Mutating a minibinder against a DUF2147 protein

The target is a DUF2147 domain-containing protein from Bacteroidota, possibly just one domain of it.

Target sequence: MTGMFTLVSLLTFAQKATDDLSGKWKTEEGQIILISKTGDVFNGVSENEKGTVLKDVKFTGGKWKGIIQKPNGNAKADCEIVLDGKNLRIVAKKSFFTKKMVWTKS

Starting binder sequence: PSAEEEAELEKELEKELAKVFSDPNKEDYQQTKRVVMEFFRNSKSPNALEDALRLARKAKKDEQDLMAILNQ

All structures and binding effects described here are inferred by computation, and none has been measured.

1. Q: What does Ala59Phe, in the binder's third helix, do to the starting design? A: The predicted effect is neutral, so the starting design remains the parent. Alanine already touches the target's loop residue Phe96 and neighboring Phe97, and phenylalanine also reaches Ser95. The binder's Asp62 and Leu66 gain contacts, but its Gln31 loses a hydrogen bond to the backbone of target Phe96. The gains and the loss may cancel.

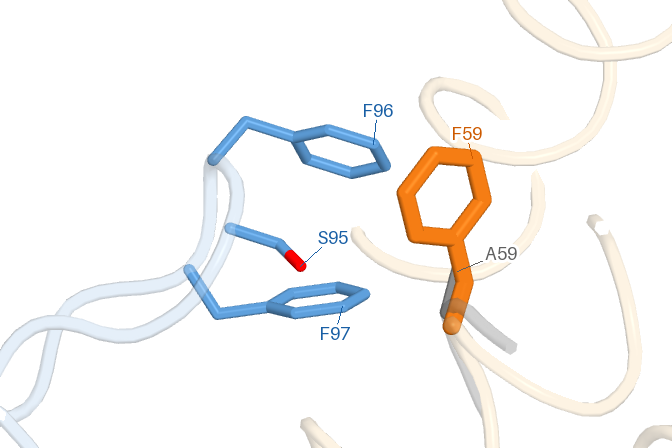
Ala59Phe beside target Ser95, Phe96 and Phe97, with the old side chain in gray, the new one in orange and target residues in blue. Here and below, any dashes link polar atoms that lie close in one sampled model; only those that persist from model to model count as bonds in the text.

2. Q: How does Ile69Ala, near the end of the third helix, compare with the parent? A: It is expected to reduce affinity and is dropped. Isoleucine lies across target Ile68, Gln69, Ala75, Lys76 and Ala77, whereas alanine reaches only Ala75 and Lys76. The salt bridge from binder Asp65 to target Lys94 also disappears. A methyl group is probably too small to cover this largely nonpolar patch.

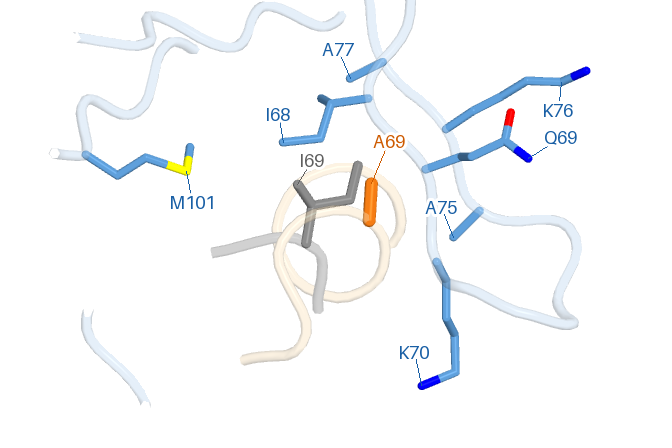
Ile69Ala with target residues including Ile68, Gln69, Ala75, Lys76 and Ala77.

3. Q: What follows from Glu63Arg, a charge reversal in the third helix? A: The calculation has no real preference, and the parent stays. Both side chains rest against target Phe97, and no other contact changes. Either may offer its methylene groups to the ring, so the sign of the charge alone does not appear decisive.

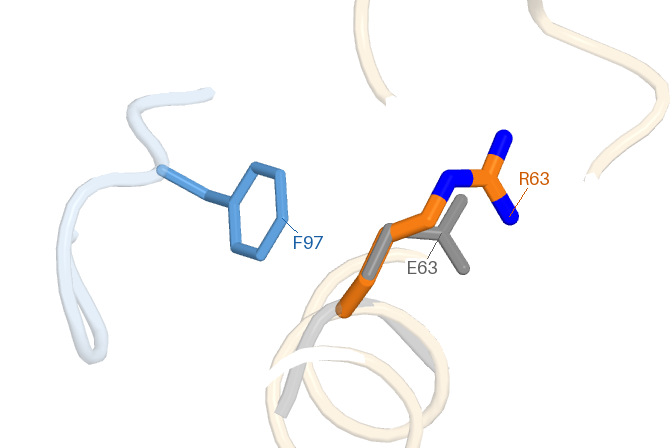
Glu63Arg next to target Phe97.

4. Q: What about Lys44Glu, a charge reversal in a binder loop? A: Predicted affinity is essentially unchanged, so the mutation is not kept. Neither residue has a persistent contact with the target, which probably explains the indifference. Elsewhere, binder Ile69 loses touch with target Ala77, at no evident cost.

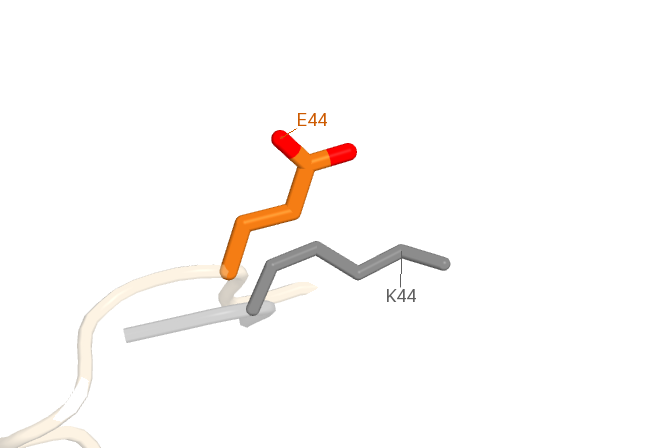
Lys44Glu, with the old binder laid onto the new pose and no target residue close enough to draw.

5. Q: How does the calculation treat Leu66Gln, in the third helix? A: It strongly disfavors the variant, and leucine stays. Leucine sits among target Ala92, Lys94, Phe97 and Lys99. Glutamine still touches the last three and forms hydrogen bonds to the backbones of Ala92 and Phe97. These bonds probably fail to repay the cost of stripping water from an amide surrounded by a ring and the hydrocarbon stems of lysines.

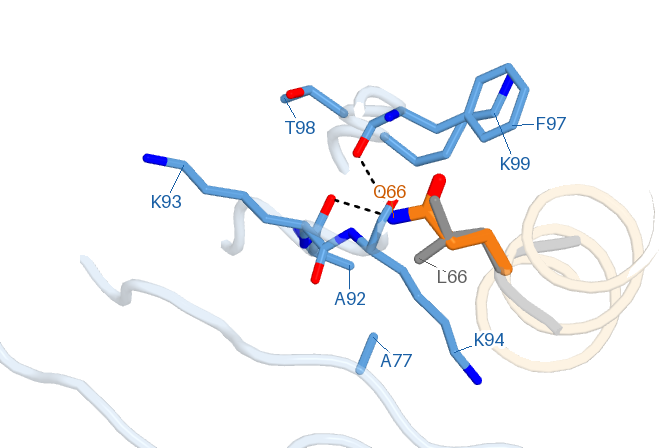
Leu66Gln among target residues including Ala92, Lys94, Phe97 and Lys99.

6. Q: What happens with Gln72His, at the binder's C-terminus? A: The predicted effect is negative, and the parent is retained. Gln72 hydrogen-bonds through its own backbone to target Thr27 and Gln31, bonds to the backbone of target Gln69, and leans on Lys70. Histidine only grazes the target's Gln31, Glu49, Lys70 and Pro71, and binder Ala68 also leaves Lys70. The stiffer ring seems unable to reproduce the arrangement that secures this end of the chain.

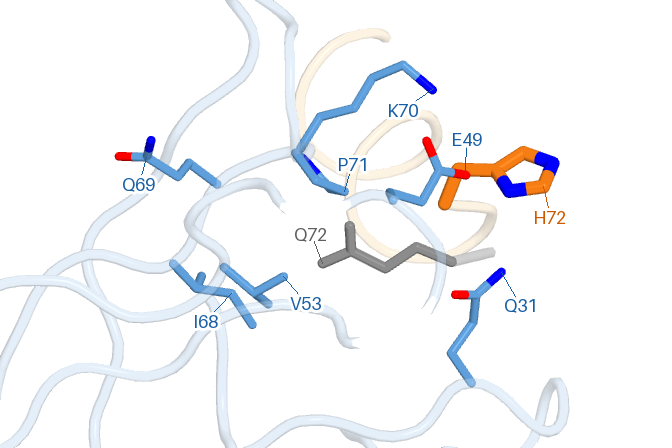
Gln72His near target residues including Gln31, Glu49, Gln69, Lys70 and Pro71.

7. Q: What is the effect of Met67Glu, in the third helix? A: It is expected to leave affinity about where it was, and is not carried forward. Methionine lies against target Lys99, while glutamate forms a salt bridge with it. Because water competes for both charges, the ion pair may be worth no more than the nonpolar contact it replaces.

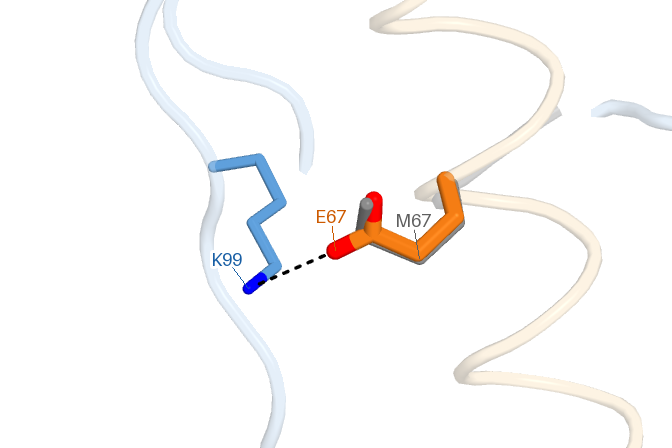
Met67Glu beside target Lys99.

8. Q: How does Glu63Pro, within the third helix, fare? A: The predicted effect is strongly negative, so the parent stands. Glutamate touches target Phe97, but the proline variant cannot be placed reliably on the target, leaving its contacts unknown. Proline lacks the amide hydrogen needed for helical hydrogen bonding and probably distorts the helix that carries most of the interface.

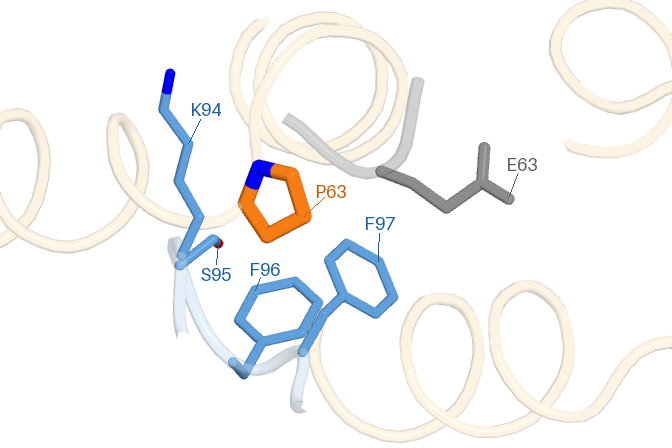
Glu63Pro, with the variant laid onto the earlier design's pose near target Lys94, Ser95, Phe96 and Phe97.

9. Q: What does Gln31Leu do in the binder's second helix? A: It is expected to enhance affinity, and this variant becomes the parent. Glutamine touches target Phe96 and hydrogen-bonds to its backbone. Leucine gives up that bond but meets both Phe96 and Phe97. Shielding these rings with a nonpolar side chain seems to outweigh both the missing bond and a lost contact between binder Ile69 and target Ala77.

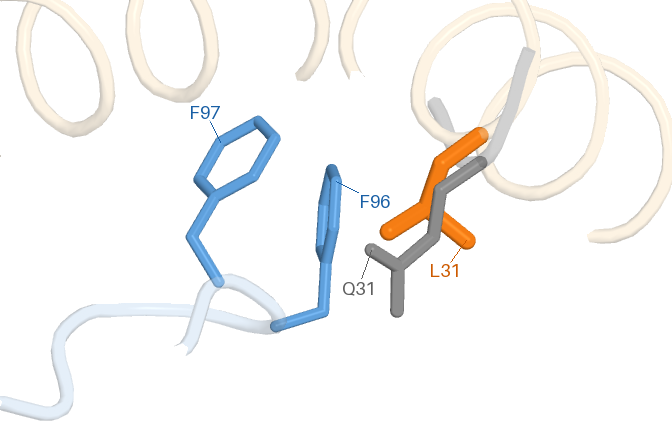
Gln31Leu next to target Phe96 and Phe97.

10. Q: How does Thr32Trp, one residue along the second helix, compare with the Gln31Leu parent? A: It is heavily disfavored by the calculation and is discarded. Threonine touches target Phe96, and tryptophan extends to Phe97 as well. The binder's Lys58 and Asp62 even gain hydrogen bonds to target Ser95. These contacts do not explain the result, although such a bulky ring may strain the fit.

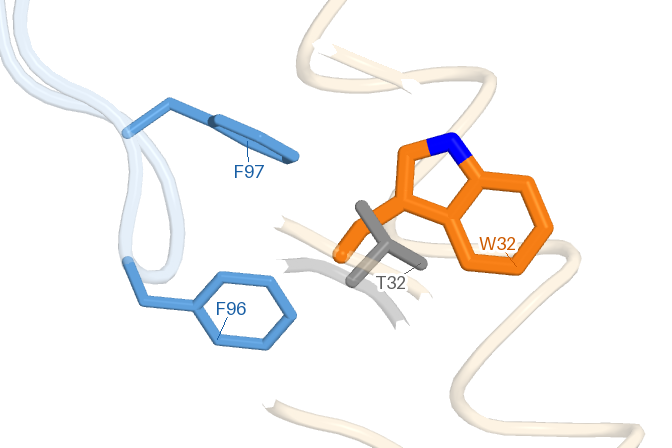
Thr32Trp beside target Phe96 and Phe97.

11. Q: What comes of Glu63Lys, in the third helix? A: The variant is expected to reduce affinity, so the parent is unchanged. Lysine still touches target Phe97, but the binder loses its Asp28 salt bridge to Lys99, its Ala59 contact with Phe97 and its Gln72 backbone bond to Thr27. Arginine was tolerated here in the earlier parent, so these wider losses are a likelier explanation than positive charge alone.

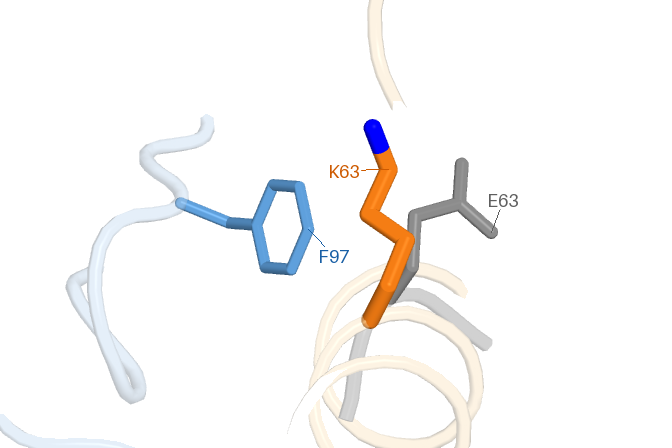
Glu63Lys next to target Phe97.

12. Q: What is predicted for Asp28Phe, in the second helix? A: The effect is negative, and aspartate is kept. Aspartate touches target Phe97 and forms a salt bridge with Lys99. Phenylalanine contacts both but cannot pair with the charge, and binder Leu66 also loses Lys99. At this position, complementing the lysine appears more valuable than adding nonpolar surface.

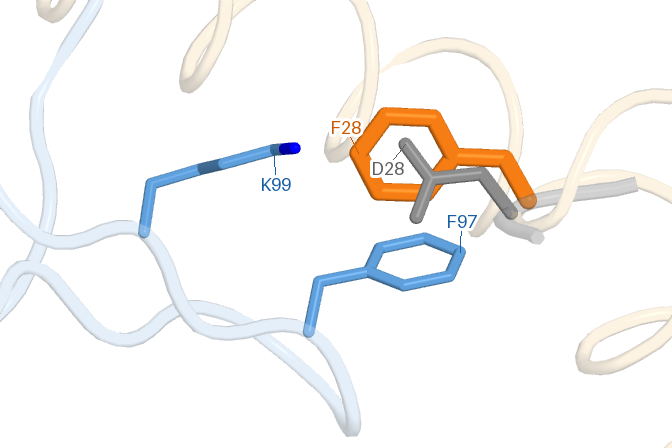
Asp28Phe with target Phe97 and Lys99.

13. Q: How is Val35Tyr, farther along the second helix, judged? A: The calculation disfavors it, and the parent carries on. Valine and tyrosine both touch target Phe96, with no change elsewhere, so the contacts give no clear reason. The larger ring finds no new partner and may fit less comfortably than compact valine.

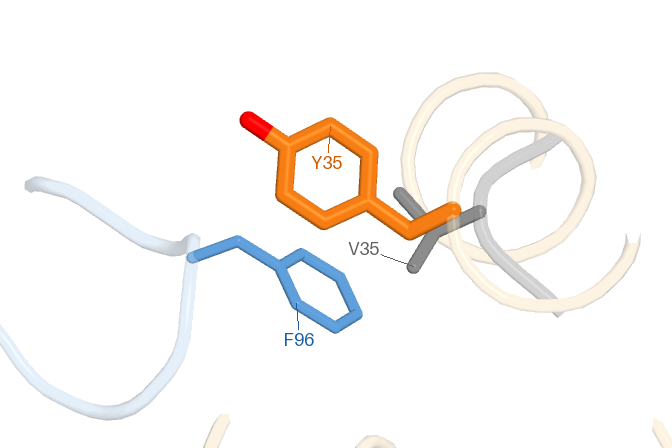
Val35Tyr beside target Phe96.

14. Q: What does Glu63Tyr, in the third helix, do to the parent? A: The predicted effect is positive, and Gln31Leu+Glu63Tyr becomes the new parent. Like glutamate, tyrosine touches target Phe97. In addition, binder Phe21 now reaches that ring, Ile69 regains target Ala77, and Leu70 meets target Lys99. An aromatic side chain probably suits Phe97 better than the charged ones tried here, while preserving the helix as proline could not.

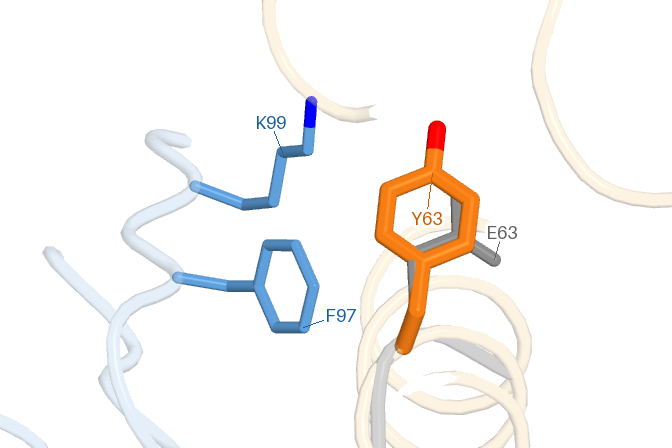
Glu63Tyr near target Phe97 and Lys99.

15. Q: How does Leu66Ala, in the third helix, compare with this double mutant? A: The predicted effect is roughly neutral, and leucine is retained. Alanine loses target Ala92 and only brushes Lys94, Phe97 and Lys99, while binder Asp62 takes up a contact with Phe97 and Ala59 loses one. The contacts do not explain this tolerance. Set beside Leu66Gln, it suggests that burying a polar group costs more than removing bulk, though the two variants have different parents.

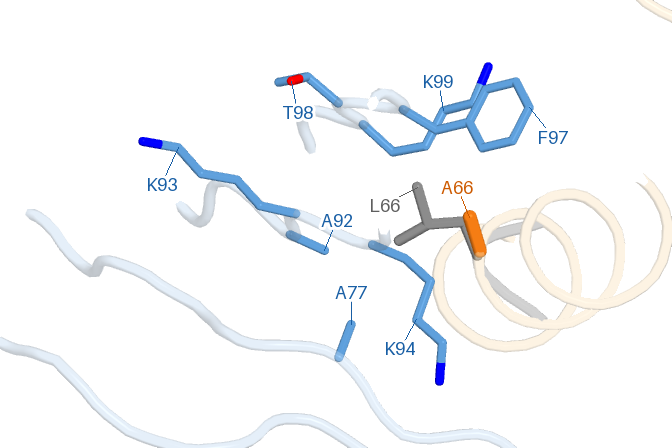
Leu66Ala among target residues including Ala92, Lys94, Phe97 and Lys99.

16. Q: What results from Ile69Arg, near the end of the third helix? A: It is expected to reduce affinity sharply and is set aside. Arginine abandons the patch formed by target Ile68, Gln69, Ala75, Lys76 and Ala77, making only a glancing contact with Lys70. Binder Gln72 loses its hold on target Gln69 and Lys70, and the binder's Asp28 salt bridge to Lys99 breaks. A long cation probably suits neither the nonpolar patch nor the flanking lysines. Together with Ile69Ala, this points to a need for hydrophobic bulk.

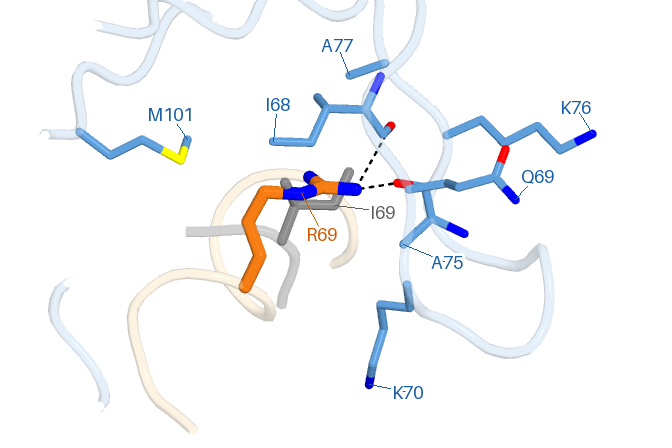
Ile69Arg with target residues including Ile68, Gln69, Lys70, Ala75, Lys76 and Ala77.

17. Q: What is the outcome of Ala68Gly, also in the third helix? A: It is disfavored by the calculation, and the parent stays. Alanine rests against target Lys70, which glycine scarcely reaches. The backbones of binder Met67 and Ile69 gain hydrogen bonds to target Lys99, but that lysine loses binder Asp28 and Leu70, and Ile69 slips off target Ala77. Glycine's flexibility may loosen the end of the helix and let it rearrange.

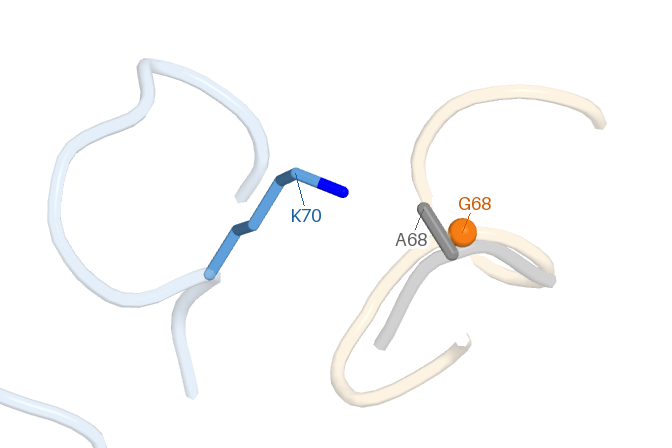
Ala68Gly beside target Lys70.

The best design overall is Gln31Leu+Glu63Tyr. The calculation favors it over the starting design by a large margin, and its interface is predicted with confidence.

Final binder sequence: PSAEEEAELEKELEKELAKVFSDPNKEDYQLTKRVVMEFFRNSKSPNALEDALRLARKAKKDYQDLMAILNQ

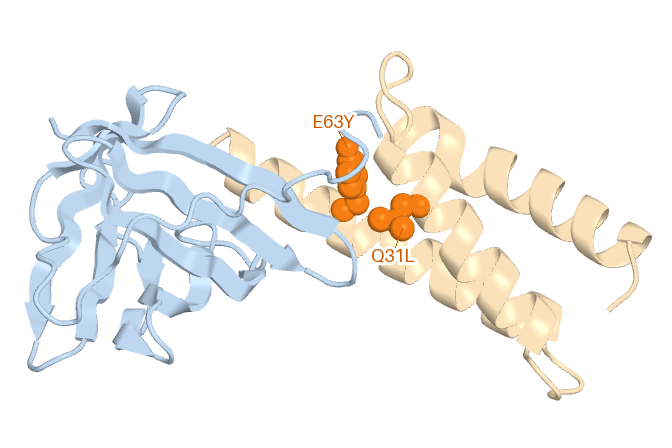
The whole final complex, with the target in pale blue, the binder in pale orange and the Gln31Leu and Glu63Tyr side chains as orange spheres.

What does this target want from a binder? The predictions favor a largely nonpolar cradle for the target's Phe96 and Phe97. On the binder, that means leucine at 31 and tyrosine at 63, supported by Phe21 and Ala59, with compact side chains such as threonine at 32 and valine at 35. They also favor hydrophobic bulk at binder position 69, facing target Ile68 and Ala75 to Ala77, and a nonpolar residue at 66, where alanine does about as well as leucine.

Around these patches, the favored design keeps Asp28 paired with target Lys99, Ala68 against target Lys70, and Gln72 hydrogen-bonded at the chain's end. Binder Asp65 also pairs with target Lys94, though it is never mutated. Binder positions 44, 59 and 67 accept the substitutions tried without predicted gain.

The predictions argue against large aromatic rings at binder positions 28, 32 and 35, lysine at 63, glutamine at 66, alanine or arginine at 69, and histidine at 72. They likewise disfavor proline at 63 and glycine at 68, both of which are likely to weaken the third helix.